# A nanobody against a phage gp6-like head-tail connector protein

The surface this nanobody covered on its target, a phage gp6-like head-tail connector protein, was mostly helical, with adjoining loops and a mix of nonpolar and charged side chains. Every structure here was computed, and each gain, loss or lack of change in binding was likewise an estimate rather than a measurement.

Target sequence: MELYVTLEEVKKSIPGYVDYGKDDDRLTRLIKAAQSNLEKRLQRPLSDDGCLSDEGKLDEALRTAIIVKVATLYDTTSEISYARPYNTGIVEDLITPFIKFRGGSEV

Starting nanobody: QVQLVESGGGLVQAGGSLRLSCAASGAGYSINLMTWFRQAPGKEREFVAAVLWNTGSTTYLPSVKGRFTISRDNAKNTVYLQMSSLKPEDTAVYYCGGLWLPRRRRGALHEYWGQGTQVTVSS

Here is the predicted structure of the unmutated complex.
């Protein structure tokens, strides 16, 4: 439920975006979808201490991943699965330090 | 089609500085995110820095924060990595990578990588 990115910064991050005042509900749903998808990949909630910076805010790498994912989802018109390659090589490498591994991290 | 060309690598003494450049070329796409990654022999590829193109917002690997600065030149479609206070542990091949969206088209985010540039920090 908590949003870790604002509508304004998401809108600014979408190439060629023009704000006609009609996208707020849609973009809010896309942010929630991107955050949900990221939590599933990380195997932890974004509220976990391991996802937070020293100031207690979501790490900038994870915020960046959310923003990029929303930009991708915004450019589709269909109800395409939110499992679309959130895990491209670049995004996957960006979030890898935050992935929670089961059974120990020393493998 | 997008092409990425890195430059600026080389041999430098510990404590020294280097500036890497990555020039992007190609039509029909808008840059969304530009990144630097590195890979040392026998190690996994590691994220170093990223910049969101439109906002200029940056993020860094903790071990390089304060020593490295990512920046962009919108007019030249070029991203830079200014590296300072270099350590032997920074020795790696550095790769530029980016994510693009097609202009005025519905489409998927596109990922492109450069060929890499070697950075060697001698002790």
């Amino acid at each position: 439920m908590e949003l870790y990115v604002t509508l304004e910064e998401v809108k600014k991050s979408i190439p060629g975006y023009v704000d006609y005042g009609k996208d707020d509900d849609r973009l809010t749903r896309l942010i929630k979808a991107a955050q949900s998808n990221l939590e599933k990949r990380l195997q932890r909630p974004l509220s976990d201490d391991g996802c937070l910076s020293d100031e207690g805010k979501l790490d900038e790498a994870l915020r960046t991943a959310i923003i990029v994912k929303v930009a991708t989802l915004y450019d589709t018109t269909s109800e395409i699965s939110y499992a679309r390659p959130y895990n491209t090589g670049i995004v996957e490498d960006l979030i890898t330090p935050f992935i929670k591994f089961r059974g120990g991290s020393e493998v | 089609q997008v092409q990425l060309v890195e430059s600026g690598g080389g041999l430098v003494q510990a404590g020294g500085s280097l500036r890497l450049s990555c020039a992007a070329s190609g039509a029909g796409y808008s840059i969304n995110l530009m990144t630097w990654f590195r890979q040392a022999p026998g190690k996994e590829r590691e994220f170093v820095a990223a910049v969101l193109w439109n906002t200029g917002s940056t993020t860094y690997l903790p071990s390089v924060k304060g020593r490295f600065t990512i920046s962009r030149d919108n007019a030249k479609n070029t991203v830079y990595l200014q590296m300072s206070s270099l350590k032997p542990e920074d020795t790696a091949v550095y790769y530029c990578g980016g994510l693009w969206l097609p202009r005025r088209r519905r489409g998927a985010l596109h990922e492109y990588w450069g060929q890499g540039t070697q950075v060697t920090v001698s002790s």

Numbering ran sequentially along each chain, without an antibody scheme. At the start, the binder's CDR1 and CDR2 loops lay along target K12, S13, P15 and the helix from E60 to V68. CDR3 reached target P15, T72 and T88 to I90, while the framework covered I90, D93 and L94. Each trial modified the working design, meaning the best one so far.

## The helical face and its neighboring loops

The first trial replaced N with H at position 32 in CDR1 and L with F at position 101 in CDR3. Predicted binding was improved. H32 kept the asparagine's hydrogen bond to the backbone of target S13 and also rested against V68 and A71. F101 extended the leucine's reach from target P15 to A71 and D75. Either ring may have helped by covering more surface, and both entered the working design.

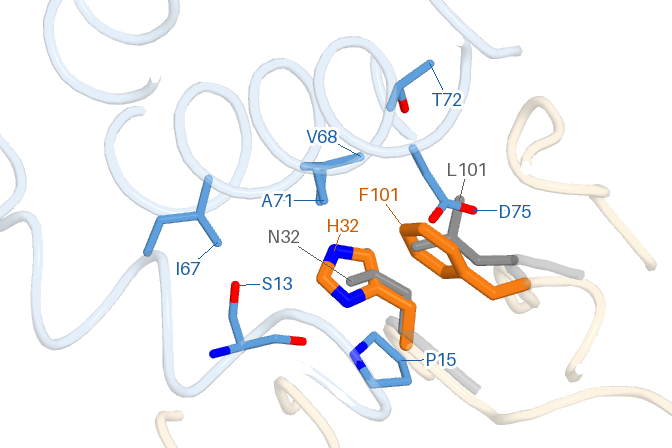
N to H at 32 and L to F at 101 near target S13, P15 and A71, with old side chains gray, new ones orange and target residues blue. In every panel, a dashed line is a polar contact in that particular model; only those that persist from model to model count as bonds in the text.

Next came L to D at position 52 in CDR2 and R to L at position 105 in CDR3. Computed binding went down sharply, and the pair was dropped. The model could not place this binder reliably, so its contacts were unknown. L52 had lain against target T64 and I67, while R105 only grazed D75. Putting a charge against that largely nonpolar patch was a plausible cost.

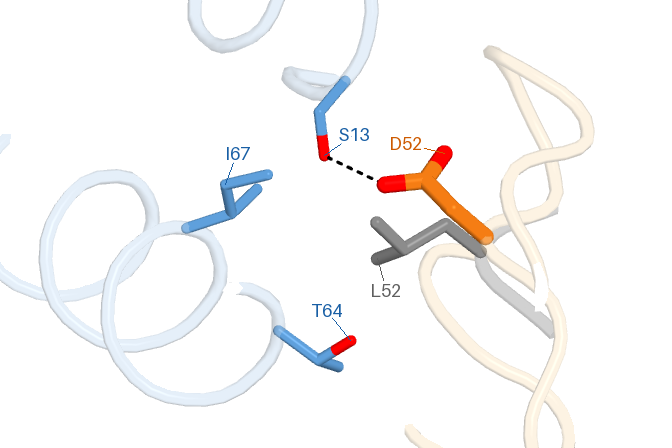
L to D at 52, with target S13, T64 and I67.

Trial 3, H to F at position 32 and W to F at position 100 in CDR3, was predicted to stabilize the complex. F32 gave up the hydrogen bond but added target P15 and I67 to the histidine's neighbors, suggesting that nonpolar coverage mattered more here. Neither residue at 100 touched the target steadily, though an indirect effect remained possible. Both replacements were kept.

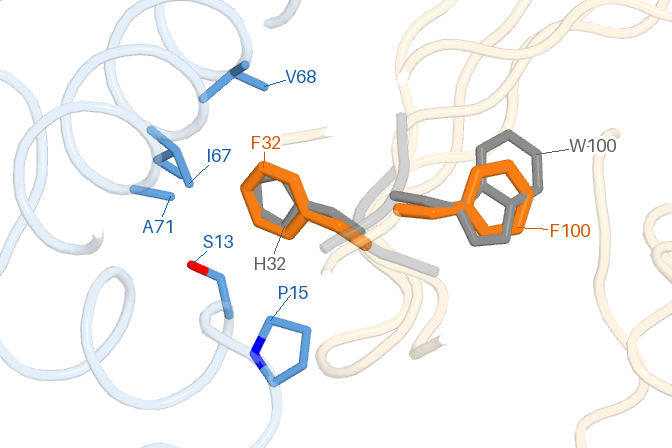
H to F at 32 and W to F at 100, with target P15, I67 and V68.

With F to Y at position 32 and L to D at position 99 in CDR3, the nanobody was predicted to bind far more weakly. No dependable arrangement of the complex emerged. L99 had touched target V68 and I90, hydrophobic partners poorly suited to aspartate, but the tyrosine could also have contributed. Neither was retained.

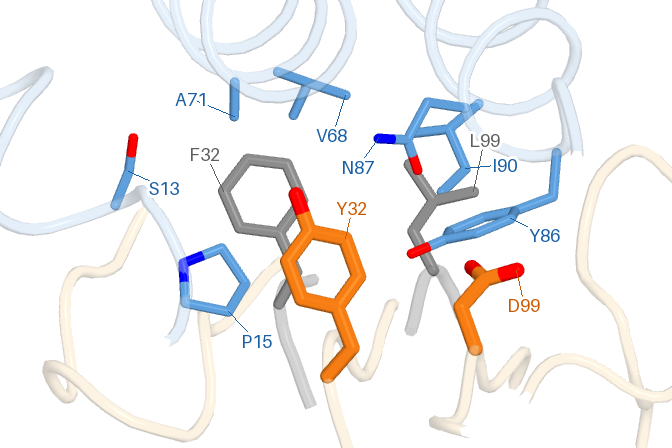
F to Y at 32 and L to D at 99, with target P15, V68 and I90.

Trial 5 changed L to F at position 52 and T to S at position 55, both in CDR2, and computed binding went up. Where the leucine had reached only target I67, F52 spanned S13, T64, I67 and V68, apparently filling the space better. S55 stayed against target K12 but left S13. Binder F37 and F47 also gained contact with target L94 and A61, respectively. This became the working design.

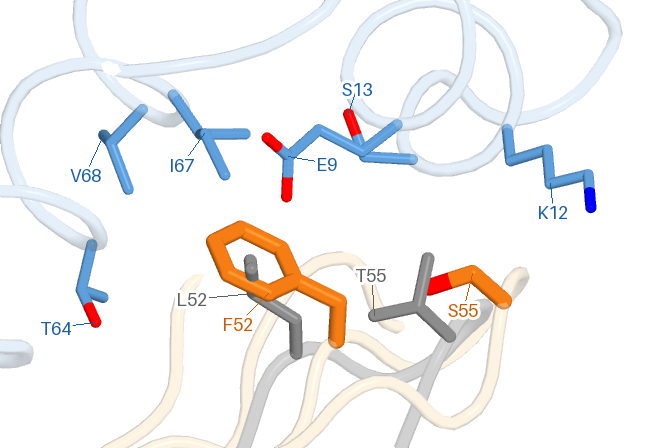
L to F at 52 and T to S at 55, with target K12, S13, T64 and V68.

## Around target S13 and P15

F to W at position 32, together with F to T at position 101, was predicted to diminish binding greatly and was discarded. W32 still met target P15, V68 and A71 and formed a hydrogen bond to the S13 backbone. T101 still touched P15. These contacts did not explain the loss.

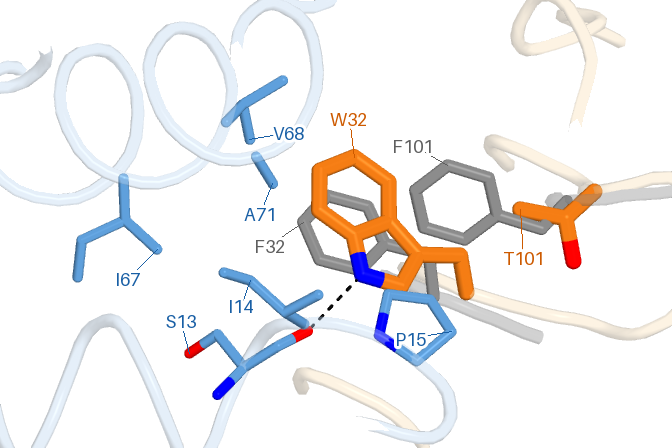
F to W at 32 and F to T at 101, with target S13, P15 and A71.

Trial 7 paired F to W at position 32 with R to N at position 105. Predicted binding was greatly reduced, so the working design stood. W32 made the same contacts as in the preceding trial, and N105 lost the arginine's faint touch on target P15 and D75. Binder R106 gained a salt bridge to D75, but N54 lost its hydrogen bond to target K12. The shared tryptophan may have been too bulky, although it was never tested alone.

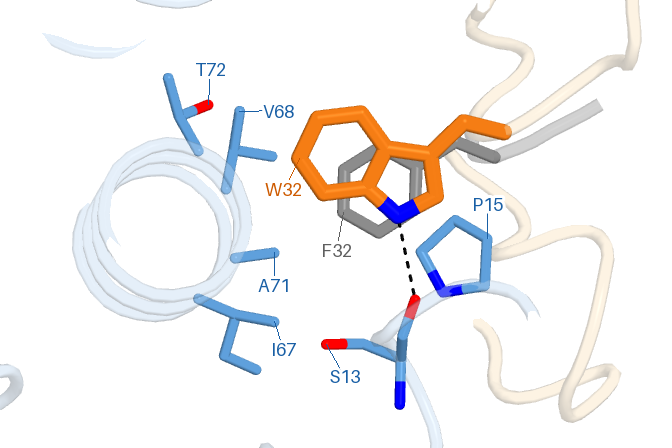
F to W at 32, with target S13, P15, V68 and A71.

Replacing T with Y at position 59 in CDR2 and F with G at position 101 left predicted binding about the same. Y59 traded a hydrogen bond to target T64 for one to E9, stayed beside E60 and reached I67. G101 lost target P15. Either the effects offset each other or neither mattered much. The pair was not adopted.

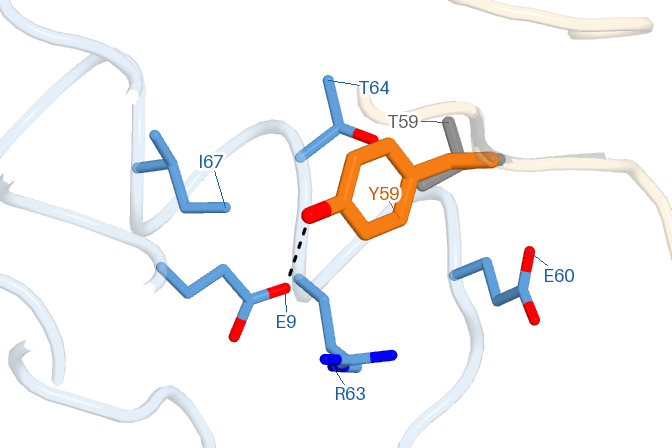
T to Y at 59, with target E9, E60, T64 and I67.

## CDR2 and CDR1 along the target helices

Trial 9, N to D at position 54 in CDR2 and T to I at position 59, was predicted to destabilize the complex substantially and was set aside. N54 had formed a hydrogen bond with the backbone of target K12, whereas D54 only skimmed that region. I59 remained against target E60 but could not bond to T64. Aspartate and isoleucine side chains normally donate no hydrogen bonds, which may account for the loss.

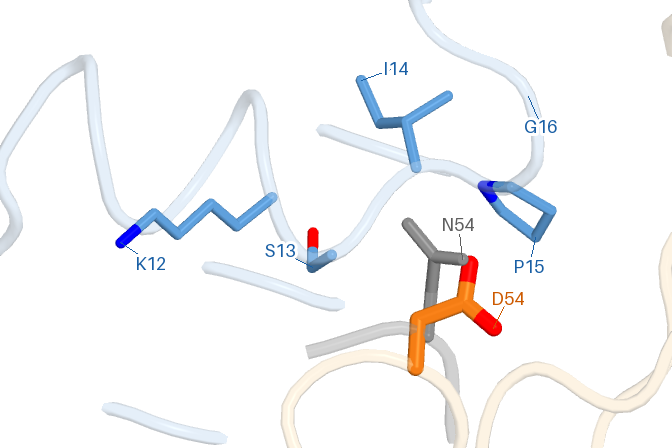
N to D at 54, with target K12, S13 and P15.

Computed binding fell steeply with A to T at position 50 in CDR2 and F to L at position 52. T50, like the alanine, hardly met the target. L52 held target I67 but lost S13, T64 and V68, so reduced coverage was a likely contributor. Both were dropped.

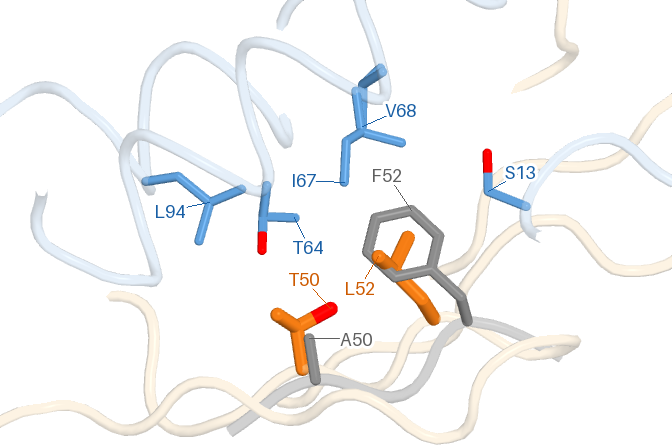
A to T at 50 and F to L at 52, with target T64, I67, V68 and L94.

Trial 11 introduced F to N at position 52 and N to G at position 54, and this design was predicted to bind much more weakly. N52 retained only target S13, and G54 lost the hydrogen bond to K12. Losing nonpolar coverage, a polar anchor or both could explain it. The working design stayed.

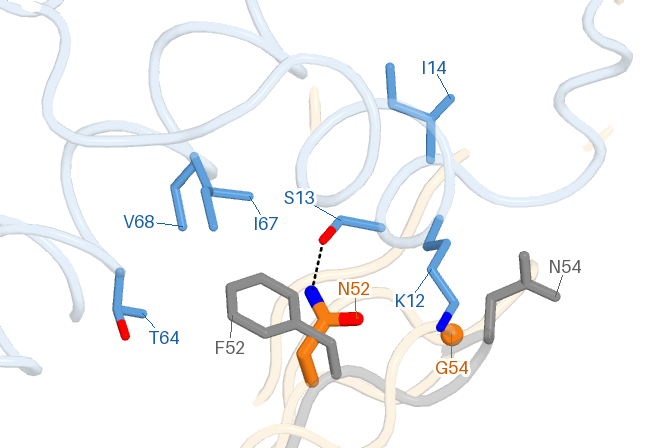
F to N at 52 and N to G at 54, with target K12, S13 and I67.

F to Y at both position 32 and position 52 greatly reduced predicted binding, and neither was kept. Y32 preserved the phenylalanine's contacts, but Y52 lost target T64 and V68. The binder shifted, and its T59 left target E60 and T64. The added hydroxyls perhaps lacked room or hydrogen-bonding partners.

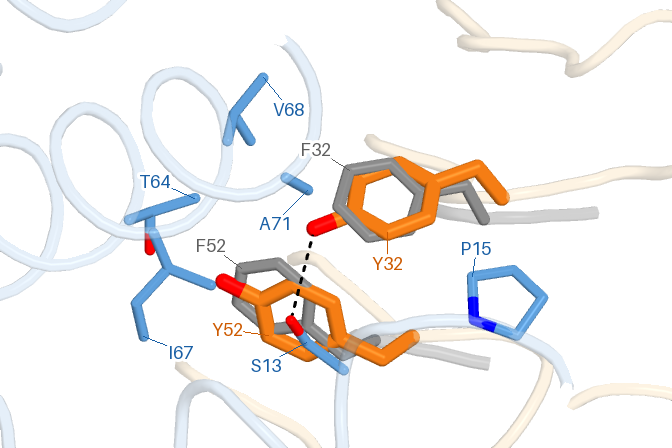
F to Y at 32 and 52, with target P15, T64, I67 and V68.

With F to V at position 52 and S to T at position 55, computed binding went down. T55 touched target S13 as well as K12, but V52 reached only S13, probably being too short for the T64 to V68 patch. This pair was also left behind.

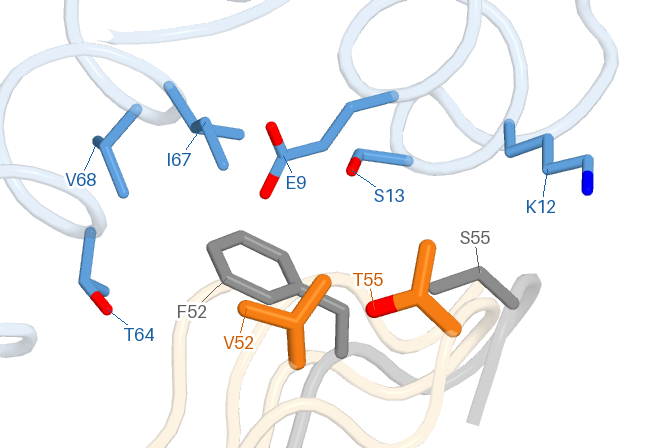
F to V at 52 and S to T at 55, with target K12, S13 and V68.

Trial 14 made F to L at position 32 and S to K at position 55. It was predicted to diminish binding severely and went no further. L32 kept target P15 and A71 but lost S13 and V68. K55 lay against target K12, so charge repulsion may have compounded the thinner packing.

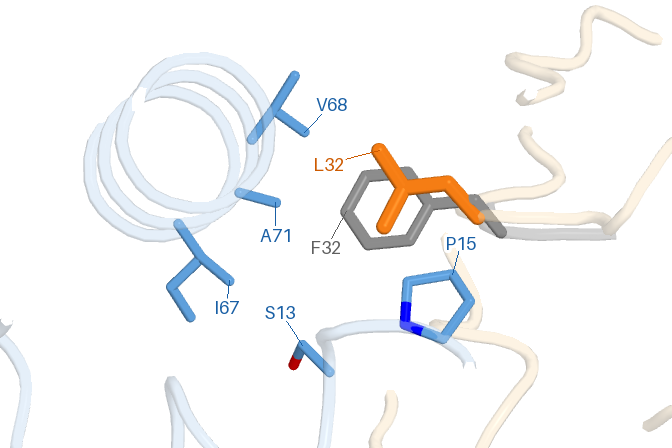
F to L at 32, with target S13, P15, V68 and A71.

F to N at position 52 with N to A at position 54 was predicted to destabilize the complex strongly. N52 formed a hydrogen bond to the backbone of target S13 but left T64, I67 and V68. A54 touched S13 and lost the bond to K12. The new polar contact apparently could not compensate, and the working design remained.

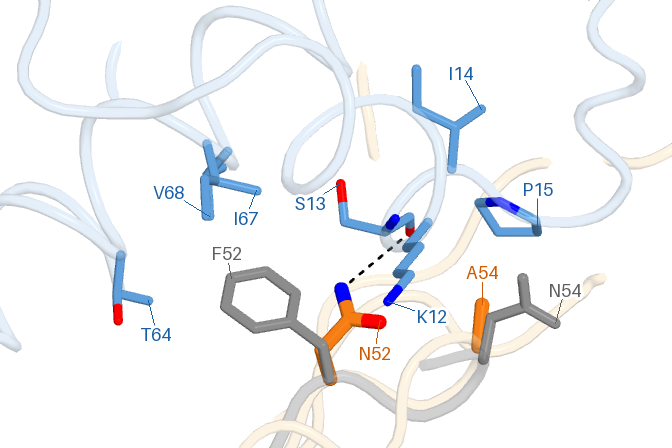
F to N at 52 and N to A at 54, with target K12, S13, T64 and I67.

## CDR3 beside target D75 and I90

For F to S at position 101 and G to Y at position 107, predicted binding was reduced, and neither was adopted. S101 lost target P15, while Y107 leaned on target D75 in place of the glycine's backbone hydrogen bond. Since removing the ring at 101 had been tolerated in trial 8, albeit with another replacement, position 107 may have contributed.

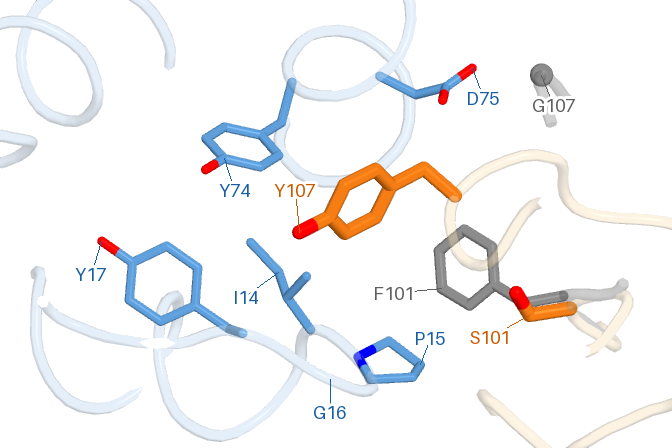
F to S at 101 and G to Y at 107 near target P15 and D75, with the old binder overlaid on the new pose.

Trial 17 replaced R with Y at position 106 and E with Y at position 111. Computed binding dropped sharply, and both were discarded. Position 106 only brushed target D75 before and after. Y111 stayed against target G89 and I90 but exchanged the glutamate's hydrogen bonds to their backbone for one to D93, and binder W113 lost I90. A carboxylate probably suited those backbone amides better.

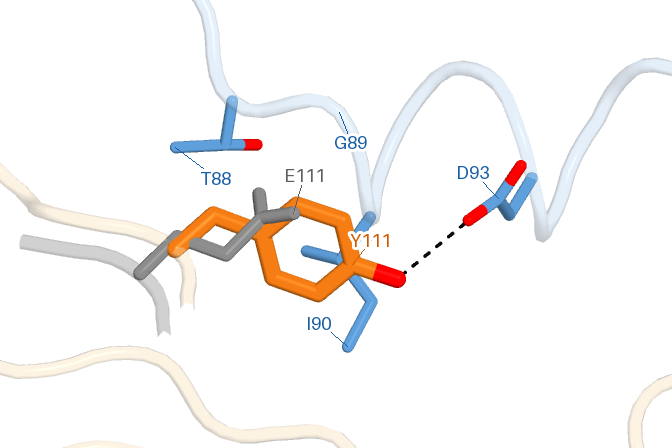
E to Y at 111, with target G89, I90 and D93.

## The whole interface

The best design overall came from trial 5, carrying the replacements to F32, F52, S55, F100 and F101. It was predicted to bind far more tightly than the starting nanobody, with a confidently modelled interface.

Final nanobody: QVQLVESGGGLVQAGGSLRLSCAASGAGYSIFLMTWFRQAPGKEREFVAAVFWNSGSTTYLPSVKGRFTISRDNAKNTVYLQMSSLKPEDTAVYYCGGLFFPRRRRGALHEYWGQGTQVTVSS

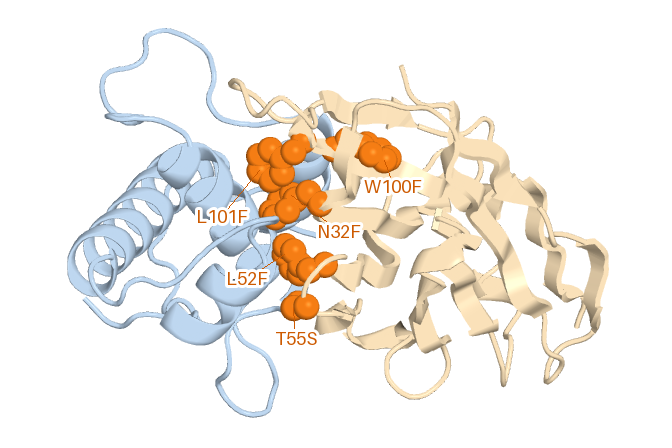
The final complex, with the target pale blue, the binder pale orange and side chains that differ from the start as orange spheres.

Because replacements came in pairs, individual preferences remained inferences. The predictions favored phenylalanine at binder positions 32 and 52, together covering target S13, P15, T64, I67, V68 and A71. Designs that exchanged either ring for a smaller, larger or more polar side chain all had lower computed binding. The favored design also kept hydrophobic L99, F37, F47 and W113 over target I90 and L94.

Around that core, the predictions favored N54 bonding to the backbone of target K12, a small neutral residue at 55, G107 beside target D75, and E111 bonding to the backbone of target G89 and I90. Positions 59 and 101 appeared more adaptable, at least in combination. They argued against aspartate facing the nonpolar patches, lysine beside target K12, and giving up broad hydrophobic contact for a new hydrogen bond.